Student: The target is a bacterial NinB family protein: MTHTFVLHDVDQGHKVVASSLWPWAKEQLQLGRKLVLKADELEDDKSDRQRRYYHGVVLAEIAEQARANGQKFPLKVWKEHFRETYLGSRWETRTDPMTGNKKRRKVRISTEDLGVKKYSELIEKVTAFAVTELGVRFSVSRWQDYQ

The starting minibinder is: DKEEERYERINDLIRELYRLLREGKPSNKERVKEILAELKALGFPIAFFPKETKEAIQKILNS

This is the structural model for those sequences.
Amino acid sequence: MTHTFVLHDVDQGHKVVASSLWPWAKEQLQLGRKLVLKADELEDDKSDRQRRYYHGVVLAEIAEQARANGQKFPLKVWKEHFRETYLGSRWETRTDPMTGNKKRRKVRISTEDLGVKKYSELIEKVTAFAVTELGVRFSVSRWQDYQ
Amino acid sequence: DKEEERYERINDLIRELYRLLREGKPSNKERVKEILAELKALGFPIAFFPKETKEAIQKILNS
């Protein structure tokens, strides 16, 4: 079973390590257990960065650079195009507020609903297509490097 | 405004195209042709679709 400790900033993080993480780890070691501690950026923080990168670099630079007969198309056209191309739809259960009955509906998948792994896959597919087929050059090549 | 209507029409046509390609029915062939012709007239070329989509288009047009 994995224990999780969340560090938000320097002061709160120090308190969590000193008052929660270390006492827990010490207790496990005293029981004769061996531990691996891993730290990573919060998943929500990663997906927020991916969202900012996707809209601010990927879609924006495609909208600015891709041309057909001298015409370019706005970000909203490209966003919808790639939603249909790579995300498609899913089934979702909804409760009708008038009757209380449950119905299944086919709902198009939003980029707002993607986790880090799925967002990374989307970004990879879209950027590869844009570079190879649309001739786009991106100012930031990895979402990890975007702020 | 006319540009907004054009972009909304393009998005509607793209959504319908992908639905028809997923269905894959030979009876969709004529509607796929109409969609592609309208997209071309609106300035959105087939070249903007990835290869897998172009292959699906060709398959239904040859059915």

Tutor: All the structures and binding outcomes here come from computation, not from measurement.

Student: What comes of changing the binder's isoleucine 10 to methionine?

Tutor: The variant ranks far lower. Ile10, in the binder's first helix, packs against the target's Phe73, but with methionine the model finds no convincing complex. A compact, branched side chain may suit this spot better than a flexible one.

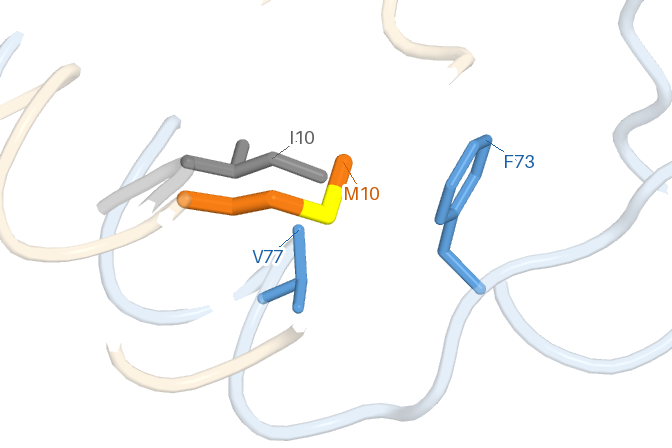
Isoleucine 10 to methionine near target Phe73 and Val77, with the old side chain gray, the new one orange and target residues blue. Only one of the repeated predictions is pictured each time, with dashes for its possible hydrogen bonds; the discussion ignores those that don't recur across predictions.

Student: And phenylalanine 44 to tryptophan?

Tutor: The ranking hardly moves. This binder loop residue already touches the target's Phe73, Val77 and His81. The larger ring also reaches Trp78, while the binder's Arg15 loses contact with target Arg108. The starting design stays the current lead.

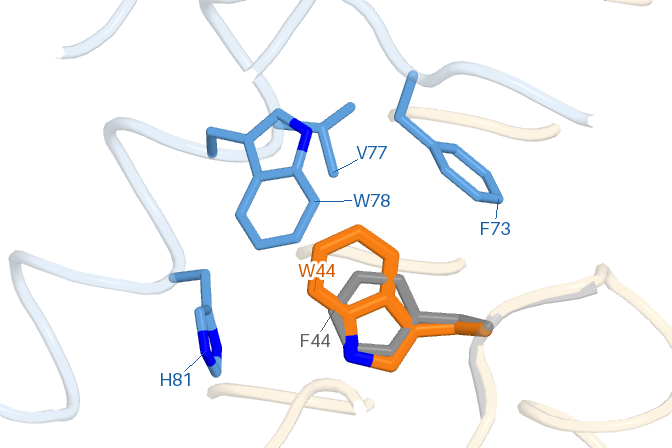
Phenylalanine 44 to tryptophan, with target Phe73, Val77, Trp78 and His81.

Student: What about tyrosine 7 to methionine, arginine 15 to isoleucine, phenylalanine 44 to leucine and phenylalanine 48 to histidine together?

Tutor: By the model, binding becomes far less likely, and no reliable pose emerges. The substitutions replace three aromatic residues that pack around the target's Phe73 and remove a salt bridge to its Glu80. Any of these could matter.

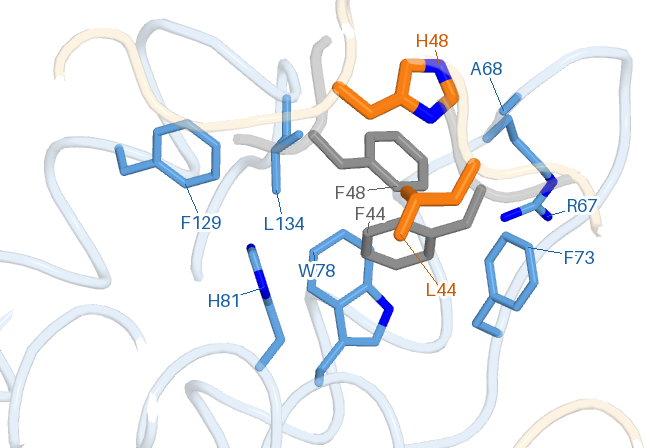
Phenylalanine 48 to histidine and phenylalanine 44 to leucine, laid onto the earlier pose near target Phe73, Trp78 and His81.

Student: Suppose we combine glutamate 4 to aspartate, isoleucine 14 to methionine, leucine 42 to asparagine and phenylalanine 44 to glutamine?

Tutor: That ranks far lower, with no dependable placement. The binder's Glu4 pairs with target Lys76, Ile14 rests on His81 and Glu84, and Leu42 only grazes the target. Putting polar glutamine against the hydrophobic patch under Phe44 is a plausible cost, but it is not isolated.

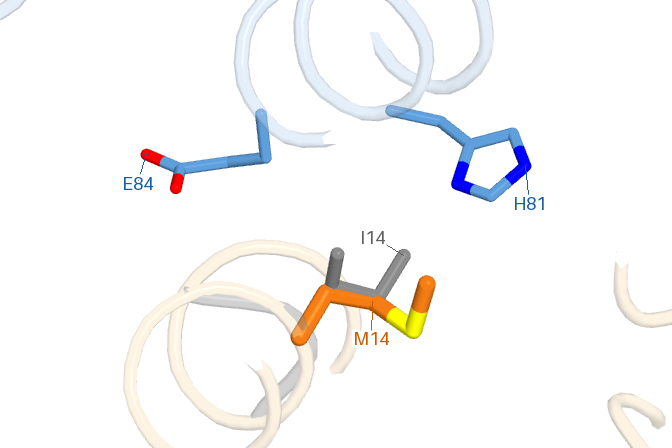
Isoleucine 14 to methionine, laid onto the earlier pose beside target His81 and Glu84.

Student: How does isoleucine 14 to phenylalanine fare?

Tutor: The modelled interface improves greatly, and this becomes the current lead. Isoleucine touches the target's His81 and Glu84, whereas the ring lies against Val77, Glu80 and His81, probably covering that helix face better. The binder's Phe44 also gains contact with target Trp78, though Arg15 leaves target Arg108.

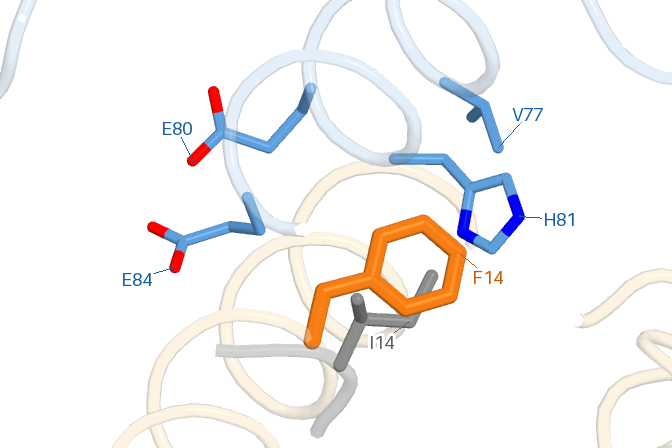
Isoleucine 14 to phenylalanine, with target Val77, Glu80, His81 and Glu84.

Student: What about glutamate 4 to valine, asparagine 11 to methionine, arginine 15 to tyrosine and tyrosine 18 to lysine?

Tutor: They are expected to reduce affinity. Met11 and Tyr15 do find packing, but salt bridges to the target's Lys76, Glu80 and Glu84 disappear, as do hydrogen bonds to Thr85 and the Lys76 backbone. The new packing apparently cannot repay those polar losses.

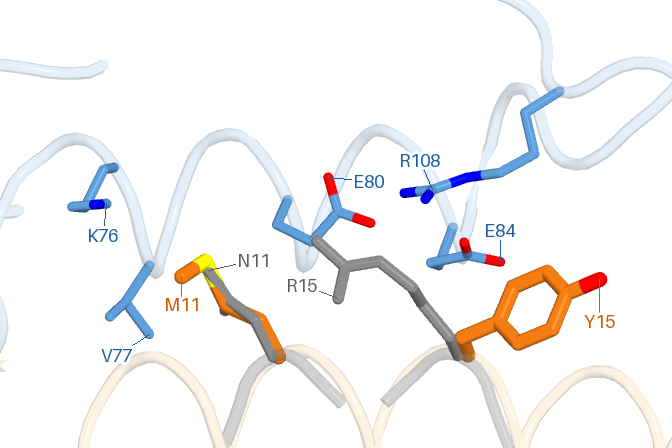
Arginine 15 to tyrosine and asparagine 11 to methionine, with target Lys76, Val77, Glu80, Glu84 and Arg108.

Student: And asparagine 11 to glutamate, phenylalanine 44 to tryptophan, phenylalanine 49 to histidine and lysine 54 to arginine?

Tutor: This variant ranks higher, so the current lead takes all four. Glu11 trades a hydrogen bond to the backbone of target Lys76 for a salt bridge with its side chain, while the binder's Tyr7 and Glu8 lose their hold on that lysine. Trp44 and His49 keep their predecessors' partners, and Arg54, in the third helix, just brushes target Glu133. The new charge pair may help, but no single substitution can be credited.

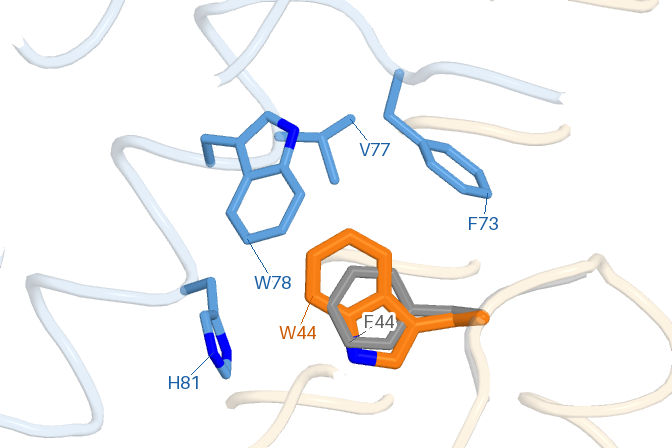
Phenylalanine 44 to tryptophan, beside target Phe73, Val77, Trp78 and His81.

Student: What happens on returning phenylalanine 14 to isoleucine?

Tutor: The modelled interface deteriorates. The side chain gives up the target's Val77 and Glu80 and settles on His81 and Glu84, while the binder's Phe48 loses target Ala66. The ring's advantage thus holds in this background too.

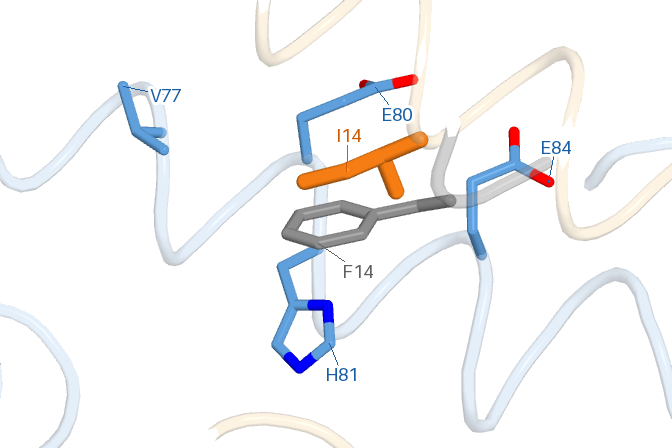
Phenylalanine 14 to isoleucine, with target Val77, Glu80, His81 and Glu84.

Student: And tyrosine 18 to methionine?

Tutor: Predicted binding is about the same, so the current lead keeps tyrosine. Methionine still packs on the target's Glu84 but loses the packing and hydrogen bond with Thr85. The binder's Arg22 gains hydrogen bonds to the backbone of both, which may compensate.

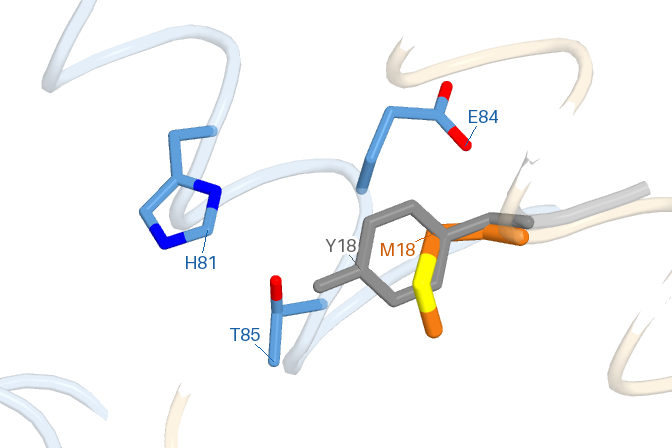
Tyrosine 18 to methionine, with target His81, Glu84 and Thr85.

Student: How about arginine 6 to lysine, isoleucine 10 to valine, tyrosine 18 to arginine and histidine 49 to phenylalanine?

Tutor: The variant ranks far lower and cannot be placed with confidence. In the current lead, Arg6 hydrogen-bonds to the target's Gln71, Ile10 meets Phe73, Tyr18 meets Glu84 and Thr85, and His49 meets His81. Earlier leads accommodate Phe49, so the other substitutions seem likelier causes.

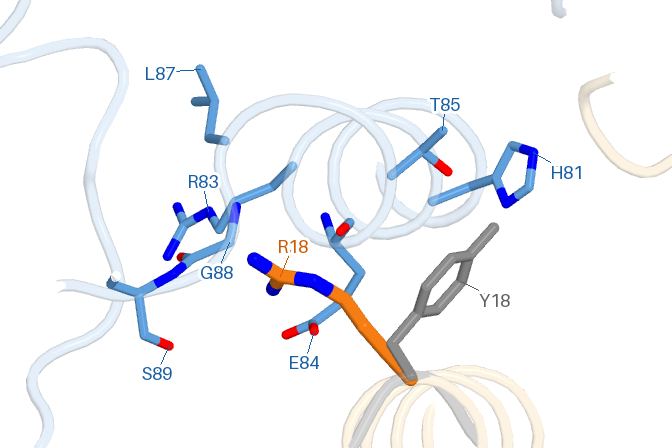
Tyrosine 18 to arginine, laid onto the earlier pose near target Arg83, Glu84 and Thr85.

Student: What does aspartate 1 to serine do?

Tutor: It leaves the ranking essentially unchanged and is not kept. Neither residue at this end of the binder makes lasting contact with the target.

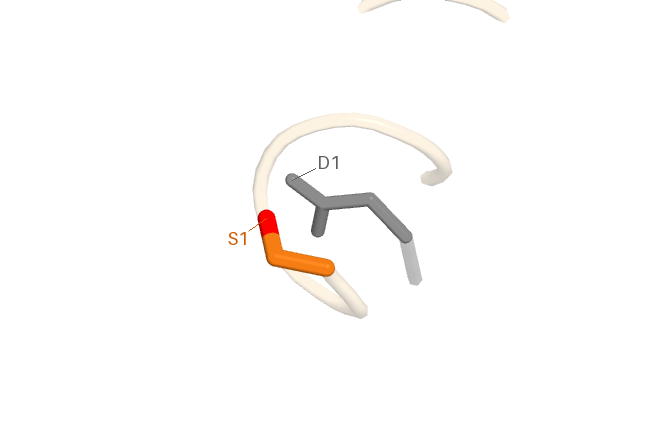
Aspartate 1 to serine, with no target residue close enough to draw.

Student: And arginine 15 to aspartate, tyrosine 18 to leucine, tryptophan 44 to methionine and phenylalanine 48 to glutamine?

Tutor: Binding is much less likely by the model, which settles on no clear pose. Asp15 would put a negative charge beside the target's Glu80 and Glu84. Three rings also go, including the binder's Phe48, which nestles among target Ala66, Arg67, Ala68, Phe73, Trp78 and Leu134. Repulsion and lost packing could both contribute.

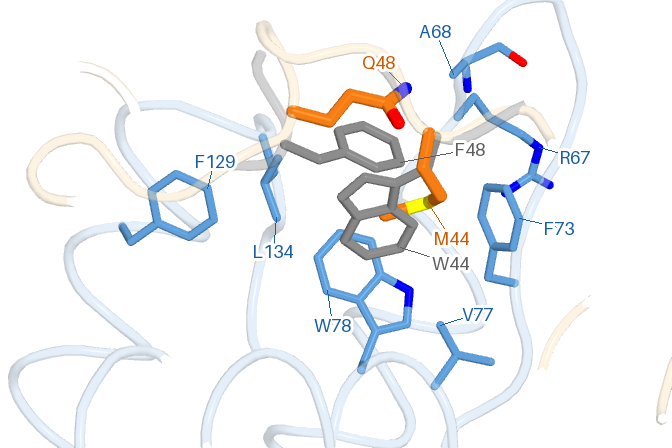
Phenylalanine 48 to glutamine and tryptophan 44 to methionine, laid onto the earlier pose near target Phe73, Trp78 and Leu134.

Student: What about glutamate 4 to isoleucine, arginine 6 to glutamate, proline 50 to serine and arginine 54 to proline?

Tutor: The ranking falls sharply, and the complex is too uncertain to read. The replaced residues supply links to the target's Lys76 and Gln71 and, through Pro50, packing on Thr85, Tyr86 and Phe129. Proline at 54 might also disturb the binder's third helix.

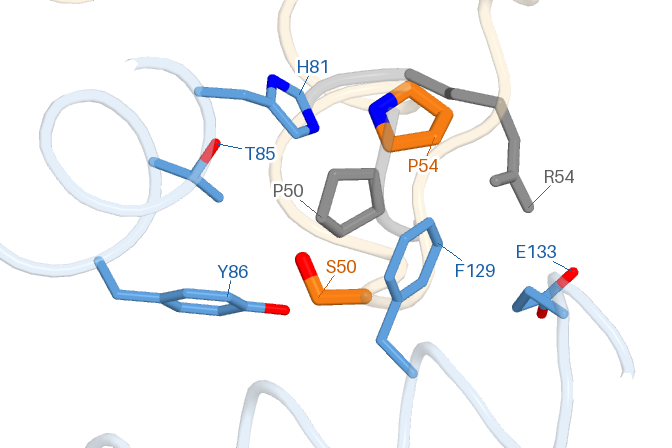
Proline 50 to serine and arginine 54 to proline, laid onto the earlier pose near target Thr85, Tyr86, Phe129 and Glu133.

Student: Suppose we take glutamate 4 to leucine, glutamate 8 to asparagine, glutamate 11 to alanine and arginine 22 to methionine?

Tutor: Affinity is expected to drop greatly. The salt bridges from binder positions 4 and 11 to the target's Lys76 vanish, along with the one from position 22 to Glu84. Of the new residues, only Ala11 stays in contact, against Glu80. This suggests that the charge pairs matter collectively.

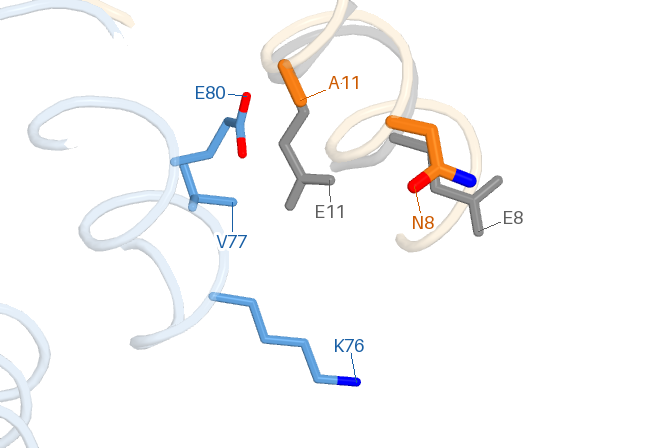
Glutamate 11 to alanine and glutamate 8 to asparagine, with target Lys76, Val77 and Glu80.

Student: And isoleucine 10 to leucine?

Tutor: It ranks about level, and isoleucine stays. Leucine keeps the contact with the target's Phe73 and adds Val77. Set against the earlier methionine result, this hints that shape matters here as well as hydrophobicity.

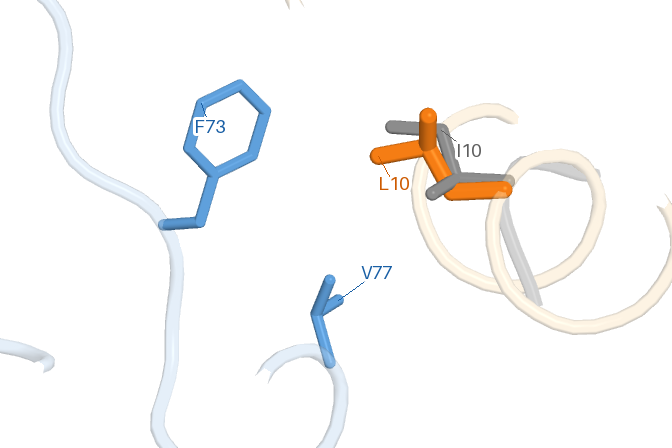
Isoleucine 10 to leucine, with target Phe73 and Val77.

Student: What about phenylalanine 14 to methionine?

Tutor: That ranks lower. Methionine keeps only the target's His81, losing Val77 and Glu80. Like isoleucine, it seems unable to match the ring's broad surface.

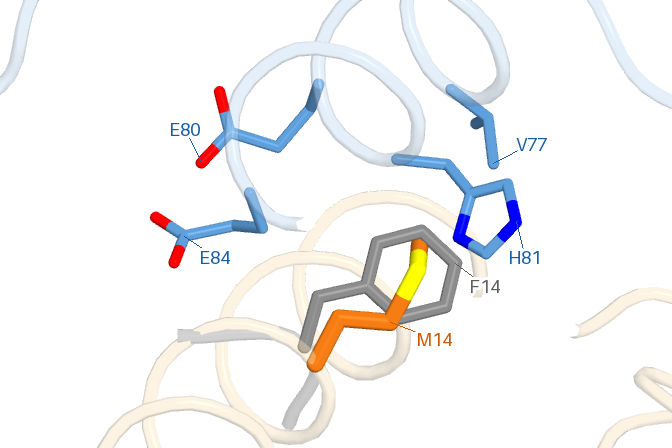
Phenylalanine 14 to methionine, with target Val77, Glu80, His81 and Glu84.

Student: Which design comes out best, then?

Tutor: The one carrying Glu11, Phe14, Trp44, His49 and Arg54, which ranks far above the start and has a confidently predicted interface: DKEEERYERIEDLFRELYRLLREGKPSNKERVKEILAELKALGWPIAFHPKETREAIQKILNS

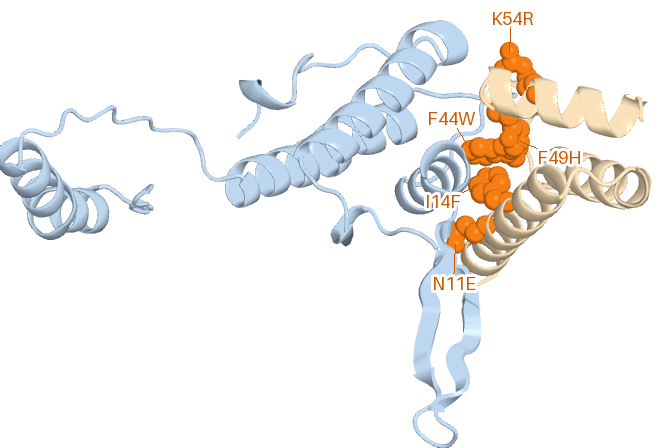
The final complex, with the target pale blue, the binder pale orange and side chains that differ from the start as orange spheres.

Student: So what does this target want from a binder?

Tutor: The predictions most clearly favor phenylalanine at binder position 14, lying across the target's Val77, Glu80 and His81. Around target Phe73 and Trp78, they favor isoleucine or leucine at 10 and phenylalanine or tryptophan at 44. Tyr7, Phe48 and Pro50 extend that packing, though they are only ever changed in groups. Position 18 accepts tyrosine or methionine.

Grouped substitutions also point to complementary charges: glutamates at 4 and 11 for the target's Lys76, and arginines at 15 and 22 for its Glu80 and Glu84. The predictions argue against methionine at 10 or 14 and, less specifically, against stripping those charges or swapping the rings at 44 and 48 for smaller or polar side chains.